Biochemist: The target is the DNA/RNA-binding protein Alba from Methanoculleus marisnigri: MIKDNTVFVGNKPVMNYVLAVVTQFNNGAEEVAIKARGKAISRAVDTAEIALNRFLANVDKKEIFTSTEMIDTDTGKTNVSSIEIVLTHAK

The starting antibody Fv, numbered sequentially along each chain, is: VH: EVQLVQSGAEVKKPGASVKVSCKASGYTFTSYYMHWVRQAPGQGLEWIGGIDPKDGKTVYRRKFQGRVTMTADTSTSTVYMELSSLRSEDTAVYYCARDIDWIGLDVWGQGTLVTVSS VL: DVQVTQSPSSLSASVGDRVTITCRSSQSDLLFILISDLSWYLHKPGKAPQLLIYEDDLRASGVPDRFSGSGSGTDFTLTISSLQPEDFATYYCMQTFKSRYTFGQGTKVEIK

Predicted starting complex, target first:
Amino acid sequence: MIKDNTVFVGNKPVMNYVLAVVTQFNNGAEEVAIKARGKAISRAVDTAEIALNRFLANVDKKEIFTSTEMIDTDTGKTNVSSIEIVLTHAK
Amino acid sequence: EVQLVQSGAEVKKPGASVKVSCKASGYTFTSYYMHWVRQAPGQGLEWIGGIDPKDGKTVYRRKFQGRVTMTADTSTSTVYMELSSLRSEDTAVYYCARDIDWIGLDVWGQGTLVTVSS
Amino acid sequence: DVQVTQSPSSLSASVGDRVTITCRSSQSDLLFILISDLSWYLHKPGKAPQLLIYEDDLRASGVPDRFSGSGSGTDFTLTISSLQPEDFATYYCMQTFKSRYTFGQGTKVEIK
Repeated sequence: MIKDNTVFVGNKPVMNYVLAVVTQFNNGAEEVAIKARGKAISRAVDTAEIALNRFLANVDKKEIFTSTEMIDTDTGKTNVSSIEIVLTHAK
Repeated sequence: EVQLVQSGAEVKKPGASVKVSCKASGYTFTSYYMHWVRQAPGQGLEWIGGIDPKDGKTVYRRKFQGRVTMTADTSTSTVYMELSSLRSEDTAVYYCARDIDWIGLDVWGQGTLVTVSS
Repeated sequence: DVQVTQSPSSLSASVGDRVTITCRSSQSDLLFILISDLSWYLHKPGKAPQLLIYEDDLRASGVPDRFSGSGSGTDFTLTISSLQPEDFATYYCMQTFKSRYTFGQGTKVEIK
């Protein structure tokens, strides 16, 4: 889904993603999605947990969705795990 | 194996519309975003916009907002881009290109030349 | 509205040379600095562009290791460690931010 409040987690330091999540809520977002694939999934979980435990006081819902996606590599197609973590601001 | 095959060259007059097709094969069509990029003669690459084929939602570069429409037909694995109110500066090669999640454009169509001339 | 500028616009080089191309964004927004990504493309006349680098520094499938990306925030570099005959082409960076892409103006690498 095409949305401006999604944080795609890649290879940057985890605090970049944490601060991006926090910044989006401070700018008035009611929910922020955190997405990642493969090895970046661990960093996405860390991003959500650090944001919730250290920075966000009024986020009361965390929804986690996982799936398998097929992607193309130089050796053919491979399956990769993906995650979406949705954090929703309490009213 | 993964292919994006575009419709053929078009010649149009100013003020007309053009609709270019991009047929995907060799992968799960609804798992990837589709984008359109153009290159006018002597110019660089210019991103026009993109579509999520799963739900049909689009994003367009502001410059094209109101003149471009992108649609997807999941039954034929085909994306369309329609550009209206054509001007001579819309003369370009138009490419479709695939993207998984805003990572980058990994597979490209062969390009479609659109010529706008009176 | 992200502005993306490549340097140089063109260069001449010989086979075996080390080539460096830079890409700079004018955006100073905090989210942009924290999470925007850059990709690099090679484009030859009459052919479709080819993805070289994504997520700032990851090589795409099948891309030789002489290509490397570096940088962060607003300043990025593509390096070709030893230019090969097939590397004479135009190179584009492309910035991603908030579900939008912006290309740099391109850098033409020509044979000396």

Structural biologist: All structures and binding effects here are computed, not measured, and may be mistaken.

Biochemist: What happens in the first trial, VH I100V + VL L58K + VL S61H?

Structural biologist: Predicted binding is essentially unchanged, so the start remains the working design. In CDR-H3, the shorter Val100 keeps Alba's Arg37 but loses its Ile71. In CDR-L2, His61 adds a hydrogen bond to Alba's Asp74, while Lys58, like the leucine, only grazes Alba's Asn11. Gains and losses may cancel.

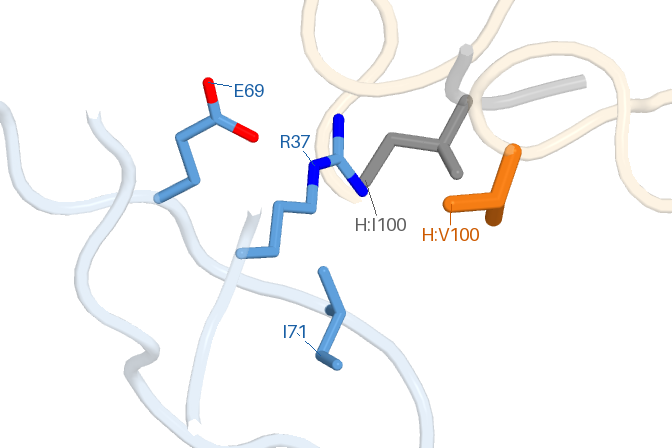
VH I100V near Alba's Arg37, Glu69 and Ile71, with the old side chain gray, the new one orange and target residues blue. Only one of the repeated predictions is pictured each time, with dashes for its possible hydrogen bonds; the description keeps to bonds found in a majority of the models.

Biochemist: And VH Y33W + VL S36W + VL S61K?

Structural biologist: This is expected to reduce affinity sharply. Originally, VH Tyr33 hydrogen-bonds to Alba's Met1, the VL Ser36 backbone to its Lys12, and VL Ser61 rests against its Asp74. Larger residues may crowd these sites, but the new complex is too uncertain to tell.

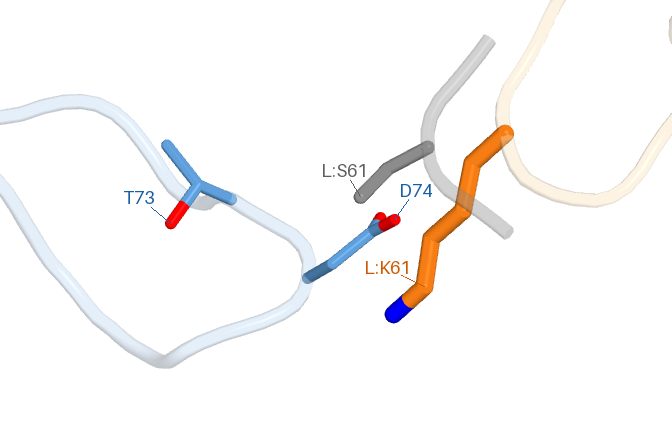
VL S61K beside Alba's Thr73 and Asp74.

Biochemist: What about VL I35D + VL L58H?

Structural biologist: It scores far below the working design, with no reliable binding geometry. Ile35 in CDR-L1 had covered Tyr17 and Ala20 on Alba's helix, whereas VL Leu58 made little contact. Burying a charge on that hydrophobic patch is a plausible cause, though not an isolated one.

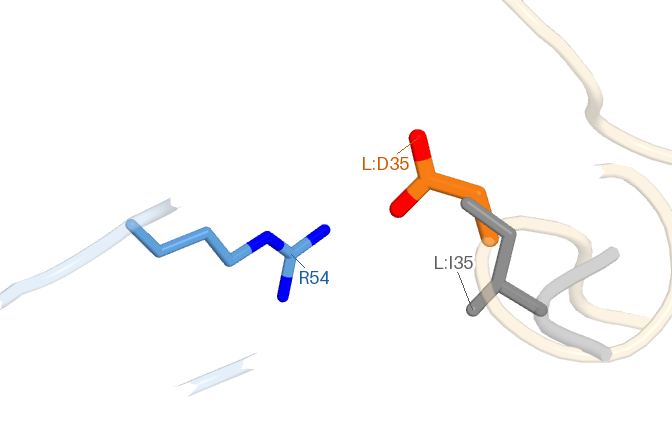
VL I35D with Alba's Arg54, the old binder superimposed on the new pose.

Biochemist: How does VH Y33V + VL L30P + VL L31I + VL L58F fare?

Structural biologist: It scores about level and is not kept. VH Val33 touches Alba's Met1 and Ile2 without tyrosine's hydrogen bond. VL Pro30 gives up a marginal contact, VL Ile31 shifts along Alba's helix from Ala20 to Thr23 while keeping Gln24, and VL Phe58 leans more fully on Alba's Asn11. The packing seems rearranged without net benefit.

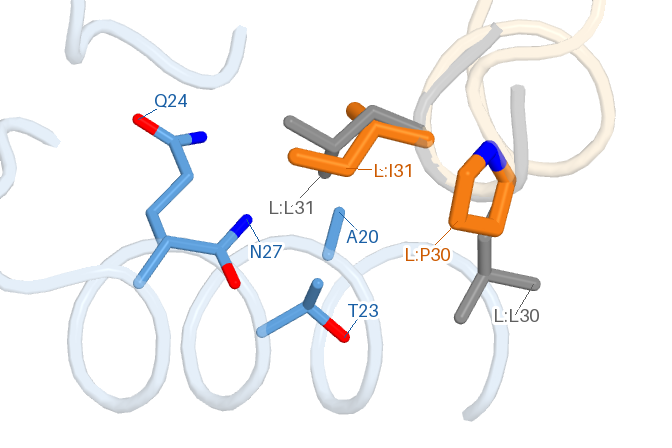
VL L31I + VL L30P with Alba's Ala20, Thr23, Gln24 and Asn27.

Biochemist: What does VH R98Y + VH D101M + VL E55F do?

Structural biologist: Predicted binding is about the same, so the working design stays. CDR-H3 loses salt bridges from Arg98 to Alba's Asp72 and from Asp101 to Alba's Lys35 and Arg37. Instead, VH Met101 meets Alba's Val80, and VL Phe55 settles against its Gly10 and Asn11. That packing, plus relief of repulsion between VH Asp101 and Alba's Glu69, may compensate.

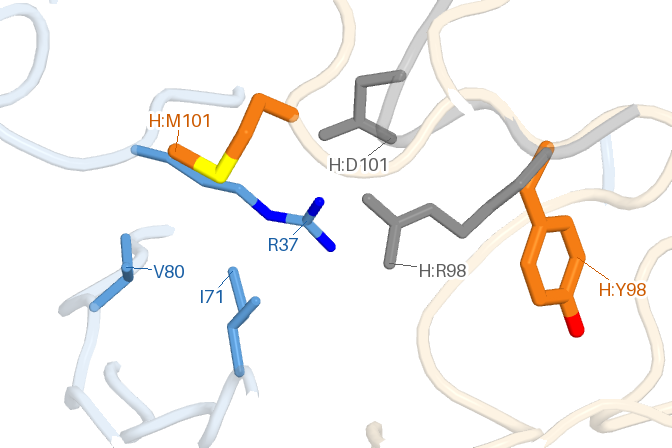
VH D101M + VH R98Y with Alba's Arg37, Ile71 and Val80, the old binder overlaid on the new pose.

Biochemist: And VH Y33V + VH G104A + VL I35L + VL S99T?

Structural biologist: The modelled interface deteriorates. VH Val33 merely brushes Alba's Met1, and VL Thr99 trades serine's hydrogen bond with Alba's Lys3 backbone for contact with its Ile2. VL Leu35 covers the same helix residues as before, and VH Ala104 makes no lasting contact. A looser hold on Alba's N-terminus may be responsible.

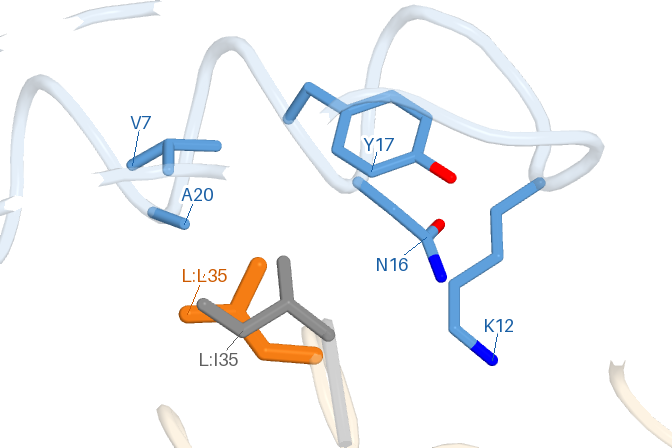
VL I35L among Alba's Val7, Lys12, Asn16, Tyr17 and Ala20.

Biochemist: What comes of VH Y33D + VL K98R?

Structural biologist: The pair is predicted to boost binding and becomes the working design. Asp33 in CDR-H1 preserves the hydrogen bond to Alba's Met1 backbone and lies against Met1 rather than Ile2. In CDR-L3, Arg98 hydrogen-bonds to the backbone of Alba's Asp4, which lysine scarcely reached. Both side chains plausibly suit a loop's exposed backbone, but their contributions cannot be separated.

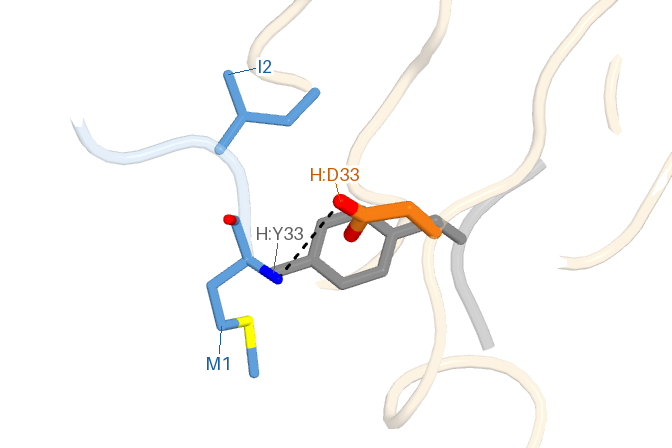
VH Y33D beside Alba's Met1 and Ile2.

Biochemist: How about VH I100A + VH W102Y?

Structural biologist: Predicted binding hardly moves, and neither mutation is retained. In CDR-H3, the Ala100 backbone hydrogen-bonds to Alba's Arg37, where isoleucine had disengaged. Tyr102 keeps tryptophan's contacts with Alba's Phe8 and Arg37, drops Lys35 and bonds to the Arg37 backbone. Either aromatic ring appears workable here.

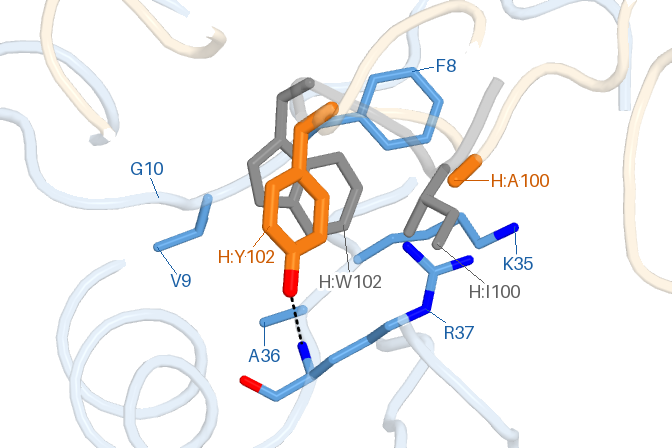
VH W102Y + VH I100A with Alba's Phe8, Lys35 and Arg37.

Biochemist: And VH K54Y + VH D101Y + VL I35F + VL S36Q?

Structural biologist: Predicted binding is greatly reduced, and the antibody cannot be placed with confidence. The mutations remove VH Asp101's salt bridge to Alba's Arg37 and enlarge the CDR-L1 residues facing Alba's Lys12, Tyr17 and Ala20. VH Lys54 had no stable contact to lose. Crowding at CDR-L1 is possible, but conjectural.

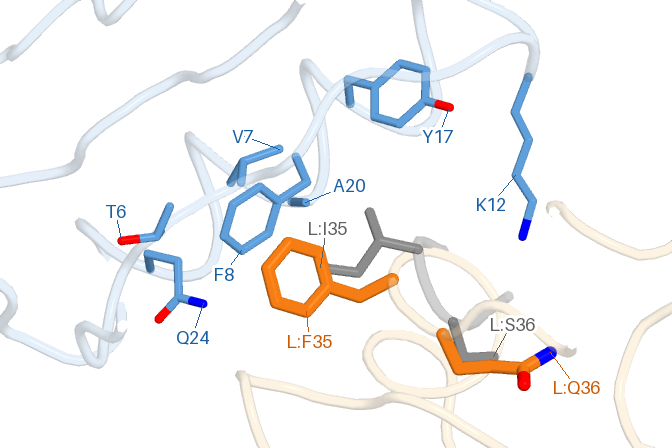
VL I35F + VL S36Q near Alba's Val7, Lys12, Tyr17 and Ala20.

Biochemist: What happens with VH I103M + VL D37N + VL T96S?

Structural biologist: The modelled interface improves greatly, and all three enter the working design. Met103 in CDR-H3 reaches Phe8 on an Alba strand, where isoleucine had no persistent contact; a flexible, sulfur-bearing chain often fits well against an aromatic ring. VL Asn37 gives up the salt bridge to Alba's Lys12, and VL Ser96 remains off the target. Elsewhere, hydrogen bonds form from VH Ser31, VH Trp102 and VL Glu55 to Alba's Glu69, Met1 and Asn11, respectively, so the gain may reflect broader reseating.

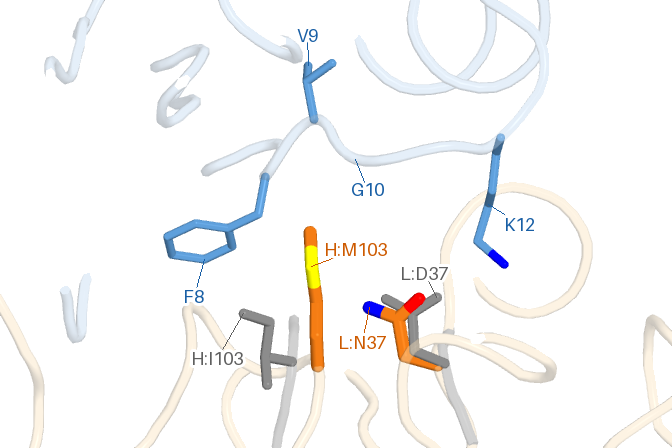
VH I103M + VL D37N with Alba's Phe8, Val9, Gly10 and Lys12, the old binder superimposed on the new pose.

Biochemist: What about VH D33Y + VL L34N?

Structural biologist: That is predicted to diminish binding severely. Asn34 in CDR-L1 keeps the backbone hydrogen bond to Alba's Asn16 but loses leucine's packing against Asn16 and Leu19. VH Tyr33 adds contacts with Alba's Ile2 and Phe8, yet nearby VH Ser31 loses its bond to Alba's Glu69. Either an uncovered helix or a displaced CDR-H1 could explain it.

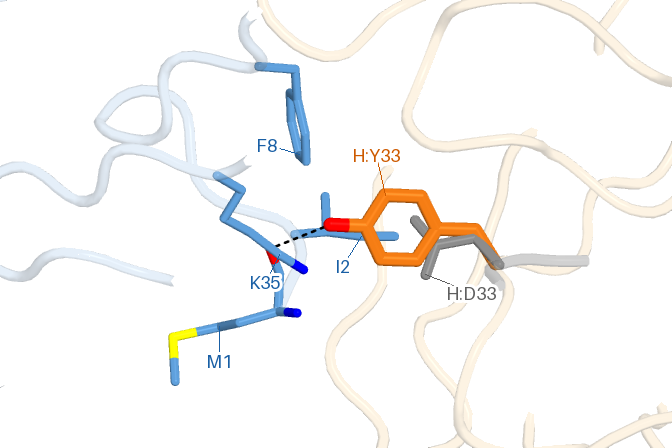
VH D33Y with Alba's Met1, Ile2, Phe8 and Lys35.

Biochemist: How does VH K57E + VL I35L do?

Structural biologist: It scores below the working design. Glu57 in CDR-H2 contacts Alba's Ile2 more fully than lysine did, and VL Leu35 still covers Alba's Tyr17 and Ala20. These local contacts do not explain the decline, although VH Ser31 and Tyr32 both lose hydrogen bonds to Alba's Glu69.

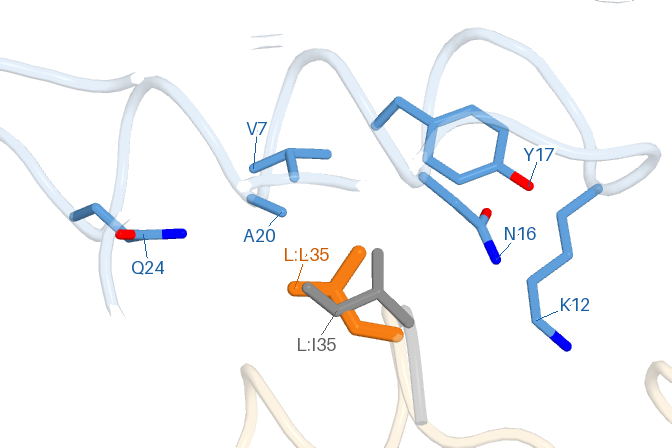
VL I35L facing Alba's Val7, Asn16, Tyr17 and Ala20.

Biochemist: And VH K57E + VH I100L + VL I35L + VL Y101Q?

Structural biologist: This set is expected to enhance affinity slightly and is carried forward. VH Glu57 again meets Alba's Ile2, while VL Leu35 exchanges Alba's Tyr17 for Val7 and keeps Ala20. VL Asn37 also gains a hydrogen bond to Alba's Lys12. Only VH I100L + VL Y101Q distinguish this from the previous trial. Neither position steadily touches Alba before or after, so they presumably act indirectly, perhaps through loop shape.

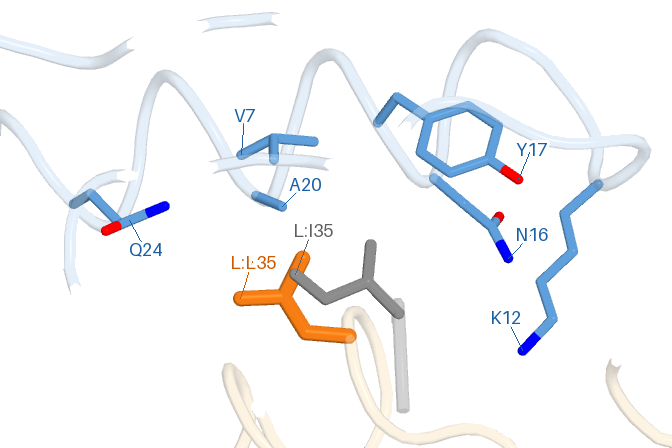
VL I35L amid Alba's Val7, Lys12, Tyr17 and Ala20.

Biochemist: What does VH D33I + VH D101S + VL L34S give?

Structural biologist: Predicted binding is reduced. VH Ile33 touches Alba's Ile2 but lacks aspartate's hydrogen bond to Met1. VH Ser101 replaces the salt bridge to Alba's Arg37 with a hydrogen bond, and the small VL Ser34 loses Alba's Asn16 while keeping Leu19 and Ala20. Any of these could contribute.

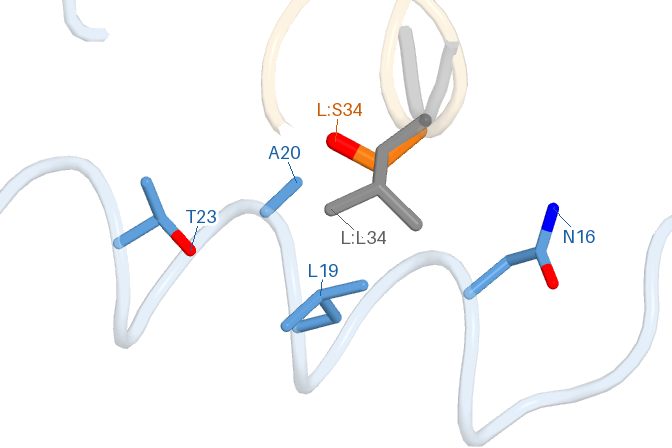
VL L34S beside Alba's Asn16, Leu19, Ala20 and Thr23.

Biochemist: And VH D33W + VH M103Q + VL R98N?

Structural biologist: The modelled interface deteriorates sharply. VH Trp33 leaves Alba's Met1 for Lys3, the polar VH Gln103 loses Alba's Phe8 and only skims Gly10, and the shorter VL Asn98 no longer reaches Alba's Asp4. The N-terminal loop and the strand surface seem to be released together.

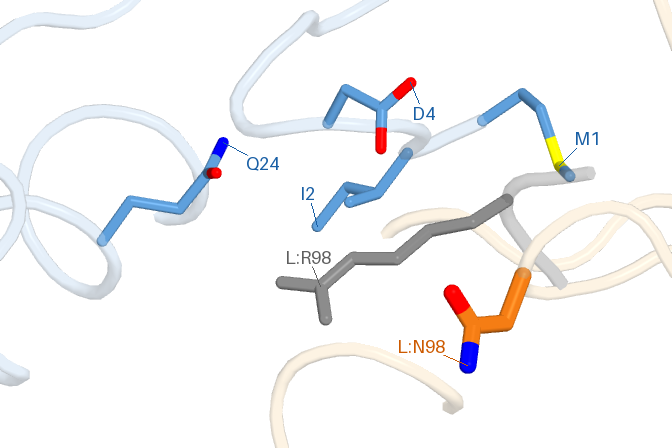
VL R98N with Alba's Met1, Ile2, Asp4 and Gln24.

Biochemist: What about VH E57K + VL L58T + VL R98K?

Structural biologist: Predicted binding is effectively unchanged, and the working design stands. VH Lys57 keeps contact with Alba's Ile2 and adds a bond to its backbone. VL Lys98 holds Alba's Asp4 as arginine did and also bonds to its Gln24, while VL Thr58 largely withdraws from Alba's Asn11. The sign of the charge at VH 57 appears to matter little here.

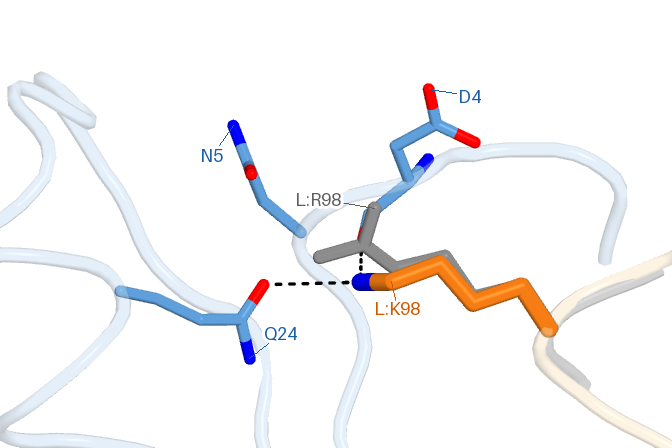
VL R98K near Alba's Asp4, Asn5 and Gln24.

Biochemist: Which design comes out best overall?

Structural biologist: The one carrying VH Y33D + K57E + I100L + I103M and VL I35L + D37N + T96S + K98R + Y101Q. It scores far above the start, with a confidently modelled interface: VH: EVQLVQSGAEVKKPGASVKVSCKASGYTFTSYDMHWVRQAPGQGLEWIGGIDPKDGETVYRRKFQGRVTMTADTSTSTVYMELSSLRSEDTAVYYCARDLDWMGLDVWGQGTLVTVSS VL: DVQVTQSPSSLSASVGDRVTITCRSSQSDLLFILLSNLSWYLHKPGKAPQLLIYEDDLRASGVPDRFSGSGSGTDFTLTISSLQPEDFATYYCMQSFRSRQTFGQGTKVEIK

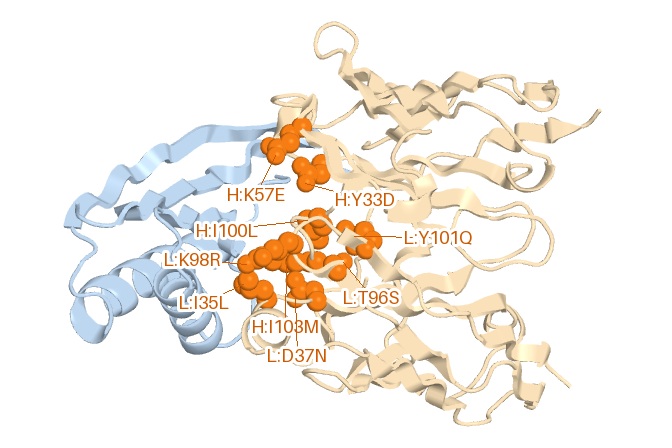
The whole final complex, with Alba pale blue, the antibody pale orange and side chains differing from the start as orange spheres.

Biochemist: So what does Alba want from a binder?

Structural biologist: The predictions favor medium-sized aliphatic residues at VL 31, 34 and 35 over Alba's helix, and an aromatic at VH 102 with methionine at VH 103 around its Phe8. For Alba's N-terminal backbone, they favor hydrogen-bonding partners: aspartate at VH 33 and arginine or lysine at VL 98. Polar contacts complete the site, with VH Ser31 meeting Alba's Glu69, VL Asn37 and Asp56 its Lys12, and VH Asp101 its Arg37, although that last salt bridge seems replaceable.

They disfavor charge or bulk at VL 35, larger residues at VL 36, polar replacements at VL 34 or VH 103, and tryptophan at VH 33. Because the mutations always come in groups, each single-position preference remains an inference.